The nanobody covers a largely acidic surface of a sugar-non-specific nuclease inhibitor NuiA-like protein from Adhaeribacter. One side is a strand running into a loop rich in serine and glutamate. The other comprises two helical segments linked by an aspartate-rich loop, with exposed hydrophobic side chains among the charges.

Target sequence: MAEVNAPAVDIFMKNLQERCEGLFYLSESEYPLEPIILEVSDTAAVTNADVLKLAGQPEDAPVEVVDLPYFLRNQTADVPDPDEFIQTMVQRFRDLQAFLLAQLQEVKVYRIGRREIQVYALGKLNQSQLAGFKTTSVET

Starting nanobody (VHH): EVQLVESGGGLVQAGGSLRLSCAASGSTSGIVIMGWYRQAPGKQRVVVASILSRGRTHYSNSVKGRFTISRDNAKNTVYLQMNSLKPEDTAVYYCWLLDVERQGYWGQGTQVTVSS

All structures and binding effects here are computed rather than measured. Numbering runs sequentially along each chain, without an antibody scheme. Every swap is in the binder, and each variant is built on and compared with the working design, the best so far.

## Variant 1

p.Ser53Leu + p.Gly104Leu makes predicted binding far weaker. In CDR2, Ser53 hydrogen-bonds to the target's Glu30 and the backbone of Glu28, while Gly104 in CDR3 only grazes target Pro80. Leucine has no hydroxyl and adds bulk at both sites, but no reliable pose emerges to show which swap matters.

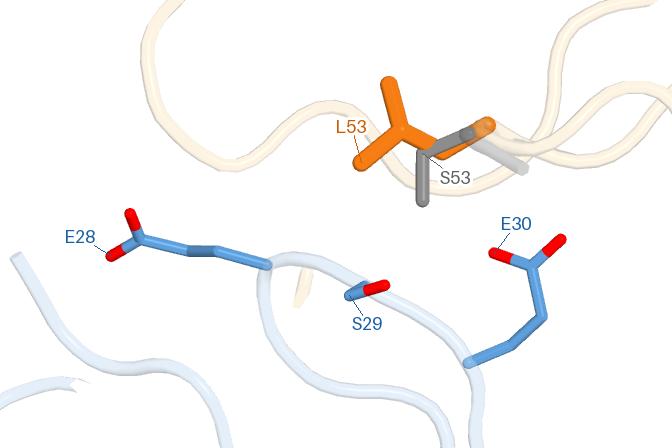
The p.Ser53Leu swap by target Glu28, Ser29 and Glu30, with the old side chain gray, the new one orange and target residues blue. These views use one predicted model apiece and draw its polar contacts as dashes; only those that persist from model to model count as bonds in the text.

## Variant 2

The predicted effect of p.Val32Ala + p.Leu52Tyr + p.Arg102Thr is negative. In CDR1, alanine gives up valine's packing on target Leu26. Thr102 in CDR3 still touches target Val79 but lacks arginine's hydrogen bonds to Asn74 and Gln75. Tyr52 in CDR2 adds a contact with target Phe85, which apparently does not compensate. The starting nanobody remains the working design.

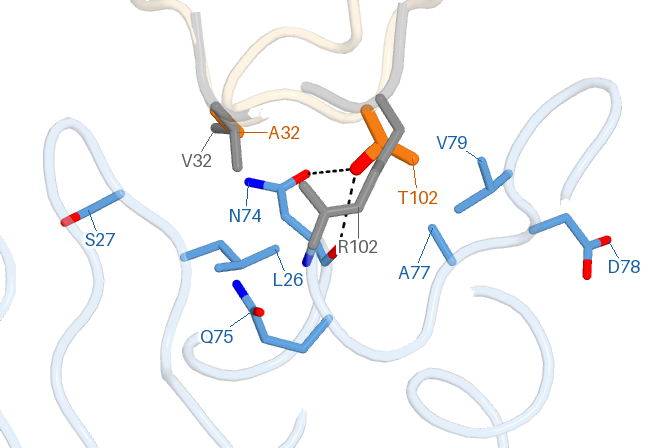
The p.Arg102Thr and p.Val32Ala swaps with target Leu26, Asn74, Gln75 and Val79.

## Variant 3

With p.His58Arg + p.Arg102Ala, predicted binding is stronger. Arg58 in CDR2 keeps histidine's contact with target Phe85 and adds a salt bridge to Asp83. Ala102 gives up arginine's hydrogen bonds and nestles against target Arg73 and Asn74, so those bonds appear dispensable. The pose also shifts, bringing the binder's framework Tyr37 onto target Pro80, and neither swap can take sole credit. Both enter the working design.

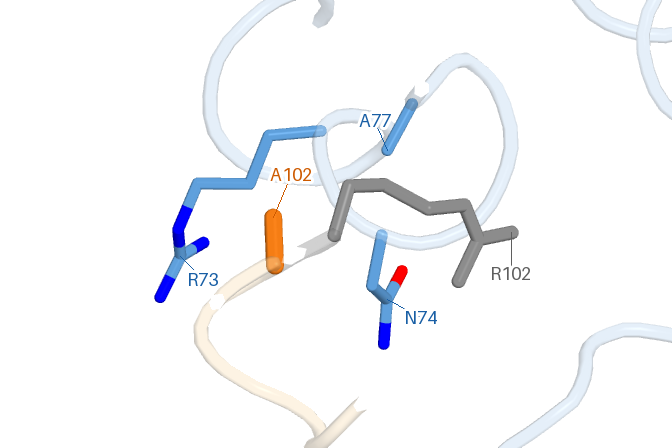
The p.Arg102Ala swap by target Arg73, Asn74 and Ala77, with the old binder laid onto the new pose.

## Variant 4

p.Gly30Lys + p.Arg58Val leaves predicted binding about the same. Lys30 in CDR1 rests against target Glu28, which glycine hardly reaches. Val58 still contacts target Asp83 and Phe85 but cannot form the salt bridge, and the binder's Ser53 loses some loop contacts. Either the bridge matters little or gains and losses cancel. Neither swap is kept.

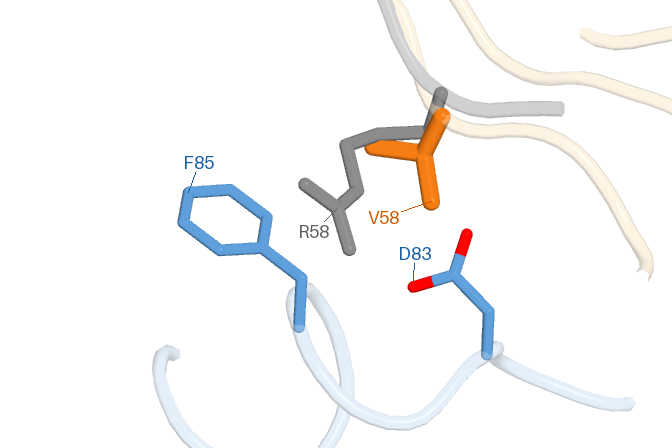
The p.Arg58Val swap beside target Asp83 and Phe85.

## Variant 5

For p.Ser50Tyr + p.Asp99Thr, the predicted effect is positive. Ser50 in CDR2 is almost out of reach of target Asp83 and Ile86, whereas tyrosine lies against both and hydrogen-bonds to Asp83. A ring tipped with a hydroxyl suits this mixed hydrophobic and acidic spot. Position 99 in CDR3 only brushes target Asn74 either way, though removing a negative charge near an acidic target may also help. Both swaps are carried forward.

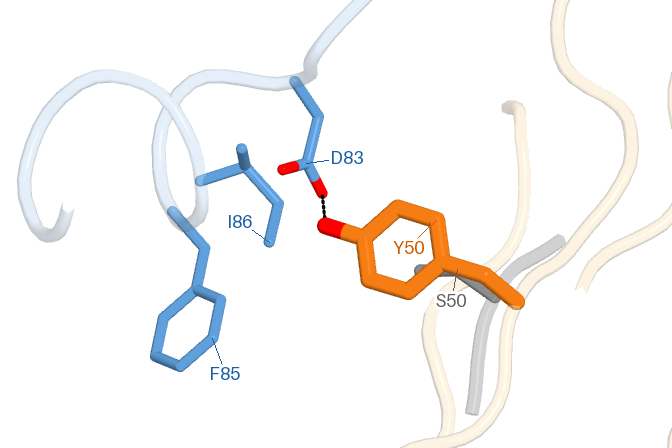
The p.Ser50Tyr swap with target Asp83, Phe85 and Ile86.

## Variant 6

Predicted binding is much weaker after p.Ile33Leu + p.Leu98Ile. Ile33 in CDR1 lightly touches target Val79 and Ile86, and Leu98 in CDR3 sits on target Ala77. The swaps only move a side-chain branch, yet the variant cannot be placed with confidence. Shape may matter here, but these modest contacts do not explain so large a drop.

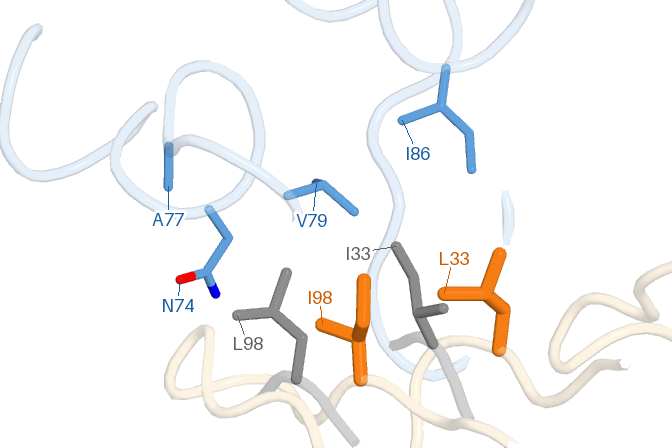
The p.Leu98Ile and p.Ile33Leu swaps near target Asn74, Ala77, Val79 and Ile86.

## Variant 7

p.Tyr50Gly + p.Leu52Gly + p.Ser53Tyr has a strongly negative predicted effect. The glycines strip CDR2 of side chains that cover the target's Asp83, Ile86, Glu30 and Phe85. Tyrosine puts a large ring where the small Ser53 hydrogen-bonds to the target backbone at Ser27 and Ser29. No dependable pose results, and any of the three could be responsible.

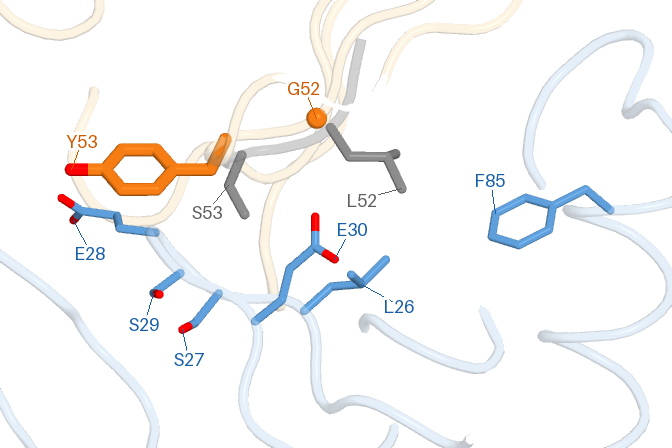
The p.Ser53Tyr and p.Leu52Gly swaps, laid onto the earlier design's pose, with target residues Leu26 to Glu30 and Phe85.

## Variant 8

On its own, p.Ser53Val gives weaker predicted binding. Valine fits against the target's Glu28, Ser29 and Glu30, but serine's hydrogen bonds to the backbone of Ser27 and Ser29 disappear. In this design, nonpolar contact seems a poor substitute for a hydroxyl facing an exposed loop backbone. Ser53 stays.

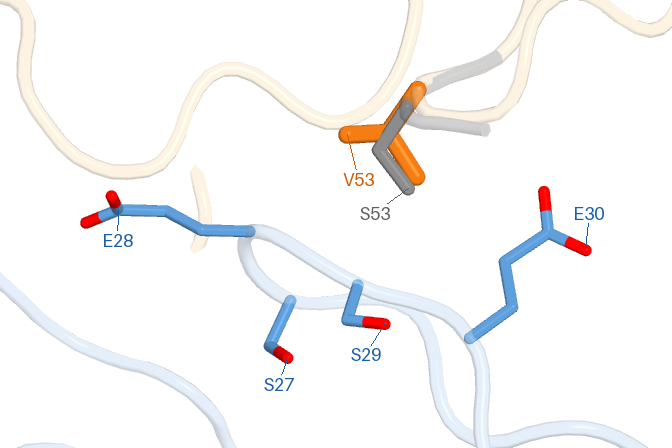
The p.Ser53Val swap against target Ser27, Glu28, Ser29 and Glu30.

## Variant 9

p.Tyr50Ser + p.Glu101Leu leaves predicted binding far weaker. Returning to serine removes the ring that reaches target Asp83 and Ile86. Glu101 in CDR3 bonds to target Arg73 through its backbone, which leucine could in principle also do. That points toward the tyrosine, though with no trustworthy pose the two swaps cannot be separated.

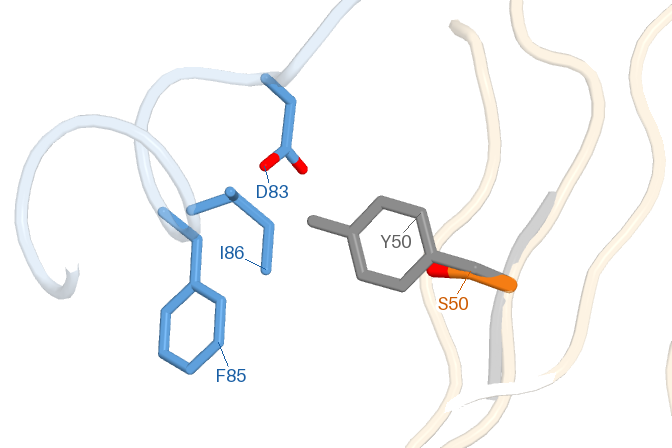
The p.Tyr50Ser swap, laid onto the earlier design's pose, by target Asp83, Phe85 and Ile86.

## Variant 10

The predicted effect of p.Tyr50Ser + p.Thr99Ser + p.Ala102Pro is sharply negative. Ser50 loses target Asp83 and scarcely reaches Ile86, and the binder's Leu52 comes away from target Phe85. CDR3 stays engaged: Ser99 gains a backbone hydrogen bond to target Asn74, and Pro102 keeps Arg73 while trading Asn74 for Ala77. The missing tyrosine is again a plausible cause, although proline may also constrain the loop.

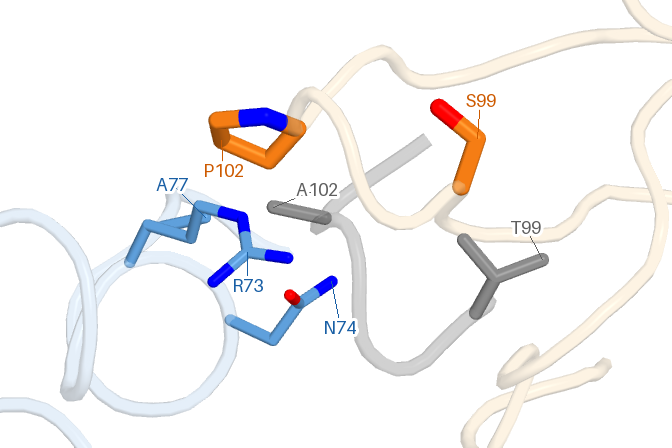
The p.Ala102Pro and p.Thr99Ser swaps by target Arg73, Asn74 and Ala77.

## Variant 11

With p.Leu52Phe + p.Arg58Lys, predicted binding is much weaker. Both residues still touch target Phe85, but Phe52 trades Glu30 for Leu26, and Lys58 makes no salt bridge to Asp83. The binder's Tyr50 also stops packing against that aspartate, and its Arg54 loses a backbone bond to target Glu30. Since variant 4 loses the bridge with little net effect, the bulkier ring unsettling CDR2 is a likelier explanation.

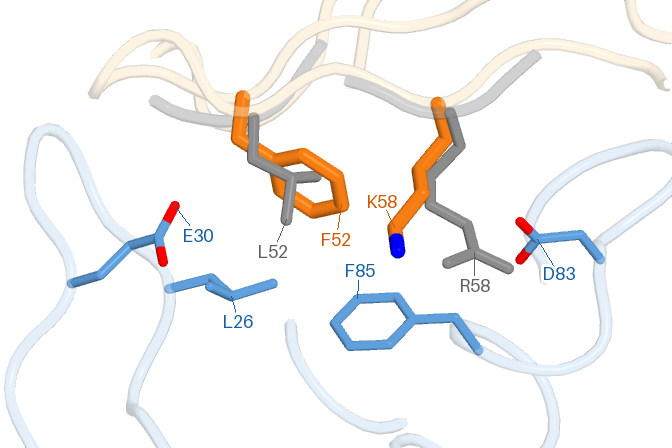
The p.Leu52Phe and p.Arg58Lys swaps with target Leu26, Glu30, Asp83 and Phe85.

## Variant 12

The single swap p.Val32Ile has a positive predicted effect. Isoleucine keeps valine's contacts with target Leu26 and Ser27 and also reaches Asn74. Its extra carbon probably fills space between the target's strand and helix. Ile32 joins the working design.

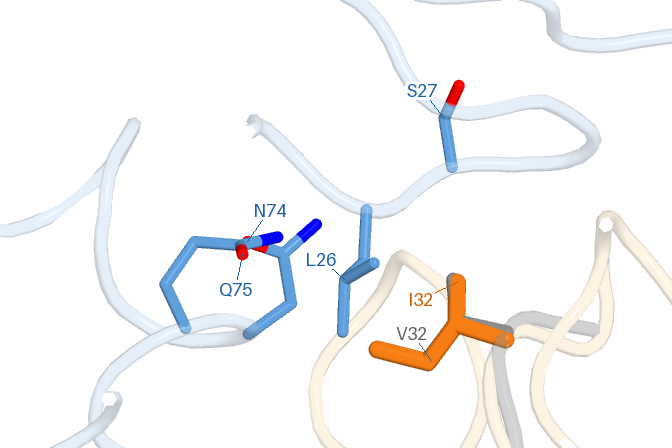
The p.Val32Ile swap among target Leu26, Ser27, Asn74 and Gln75.

## Variant 13

Predicted binding is essentially unchanged by p.Ser53Val + p.Thr57Ala. Valine again replaces hydrogen bonds to the target loop with packing, here on Glu28 and Ser29. Position 57 in CDR2 has no lasting target contact before or after. Ala57 or the newly present Ile32 may offset the cost seen in variant 8, but the contacts do not show how. The working design stands.

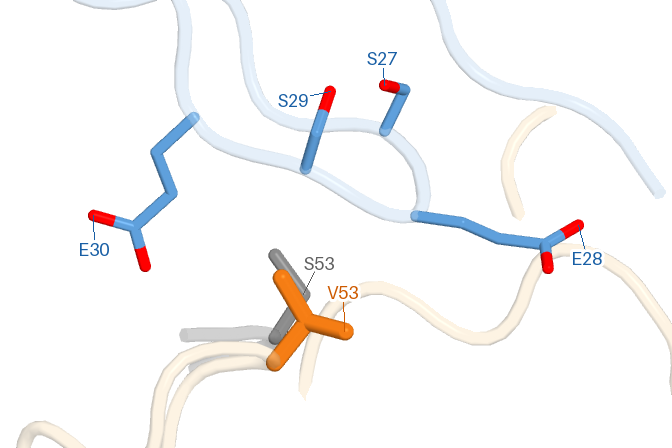
The p.Ser53Val swap beside target residues Ser27 to Glu30.

## Variant 14

p.Tyr50Gly + p.Leu52Pro produces a large negative predicted effect, and no credible pose is found. Glycine removes the contacts with target Asp83 and Ile86. Proline replaces a leucine lying on target Leu26 and Phe85, and it may also distort the CDR2 backbone. Neither swap is retained.

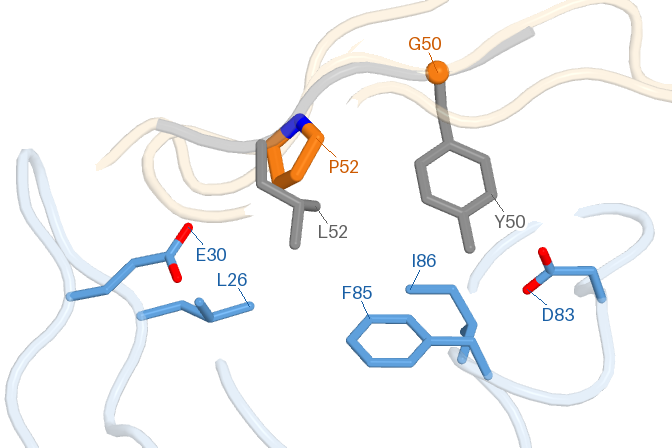
The p.Leu52Pro and p.Tyr50Gly swaps, laid onto the earlier design's pose, with target Leu26, Asp83, Phe85 and Ile86.

## Variant 15

After p.Thr28Ile + p.Thr57Ala + p.Arg58Glu, predicted binding is stronger. Binder positions 28, in CDR1, and 57 make no persistent target contact with either side chain. Glu58 gives up arginine's salt bridge and its contact with target Phe85, and puts a negative charge near Asp83, which would normally be unfavorable. The contacts do not explain the gain. All three swaps are kept.

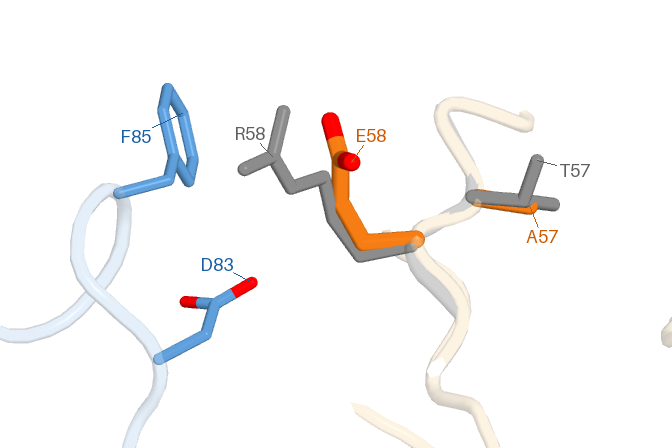
The p.Arg58Glu and p.Thr57Ala swaps with target Asp83 and Phe85.

## The best design

Variant 15 is the best overall, with a confidently modelled interface and far stronger predicted binding than the start. It carries p.Thr28Ile + p.Val32Ile + p.Ser50Tyr + p.Thr57Ala + p.Arg58Glu + p.Asp99Thr + p.Arg102Ala.

Final sequence: EVQLVESGGGLVQAGGSLRLSCAASGSISGIIIMGWYRQAPGKQRVVVAYILSRGRAEYSNSVKGRFTISRDNAKNTVYLQMNSLKPEDTAVYYCWLLTVEAQGYWGQGTQVTVSS

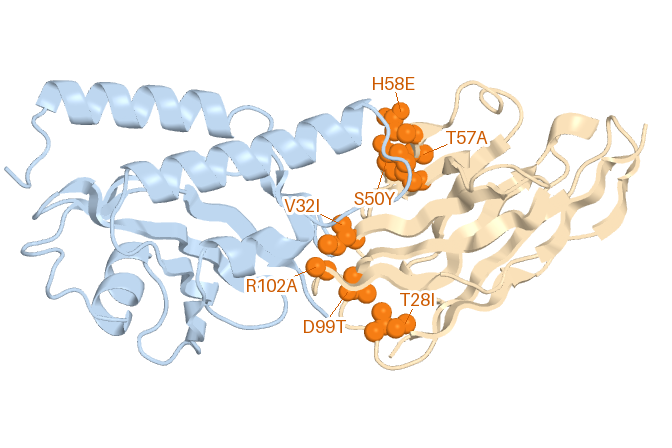
The whole final complex, with the target pale blue, the binder pale orange and side chains that differ from the start as orange spheres.

## What the target wants

The predictions favor isoleucine at binder position 32, spanning the target's Leu26, Ser27 and Asn74, the only gain traced to a single swap. In CDR2 they favor tyrosine at 50 for target Asp83 and Ile86, leucine at 52 for Leu26, Glu30 and Phe85, and a small hydroxyl-bearing residue at 53 for the loop backbone, though valine is tolerated in one setting. Position 58 does not appear to need a positive charge.

In CDR3, small Ala102 suits target Arg73 and Asn74, while Leu98 and Val100 rest on target Ala77 and Ser27, respectively. The binder's Tyr37, Trp96 and Trp106 cover target Pro80 but are never varied.

The predictions argue against shrinking Tyr50, replacing Leu52 with a ring or glycine, putting bulk at 53, and changing the branching at 33 and 98 together. Each of these warnings rests on combined swaps, so the individual costs remain uncertain.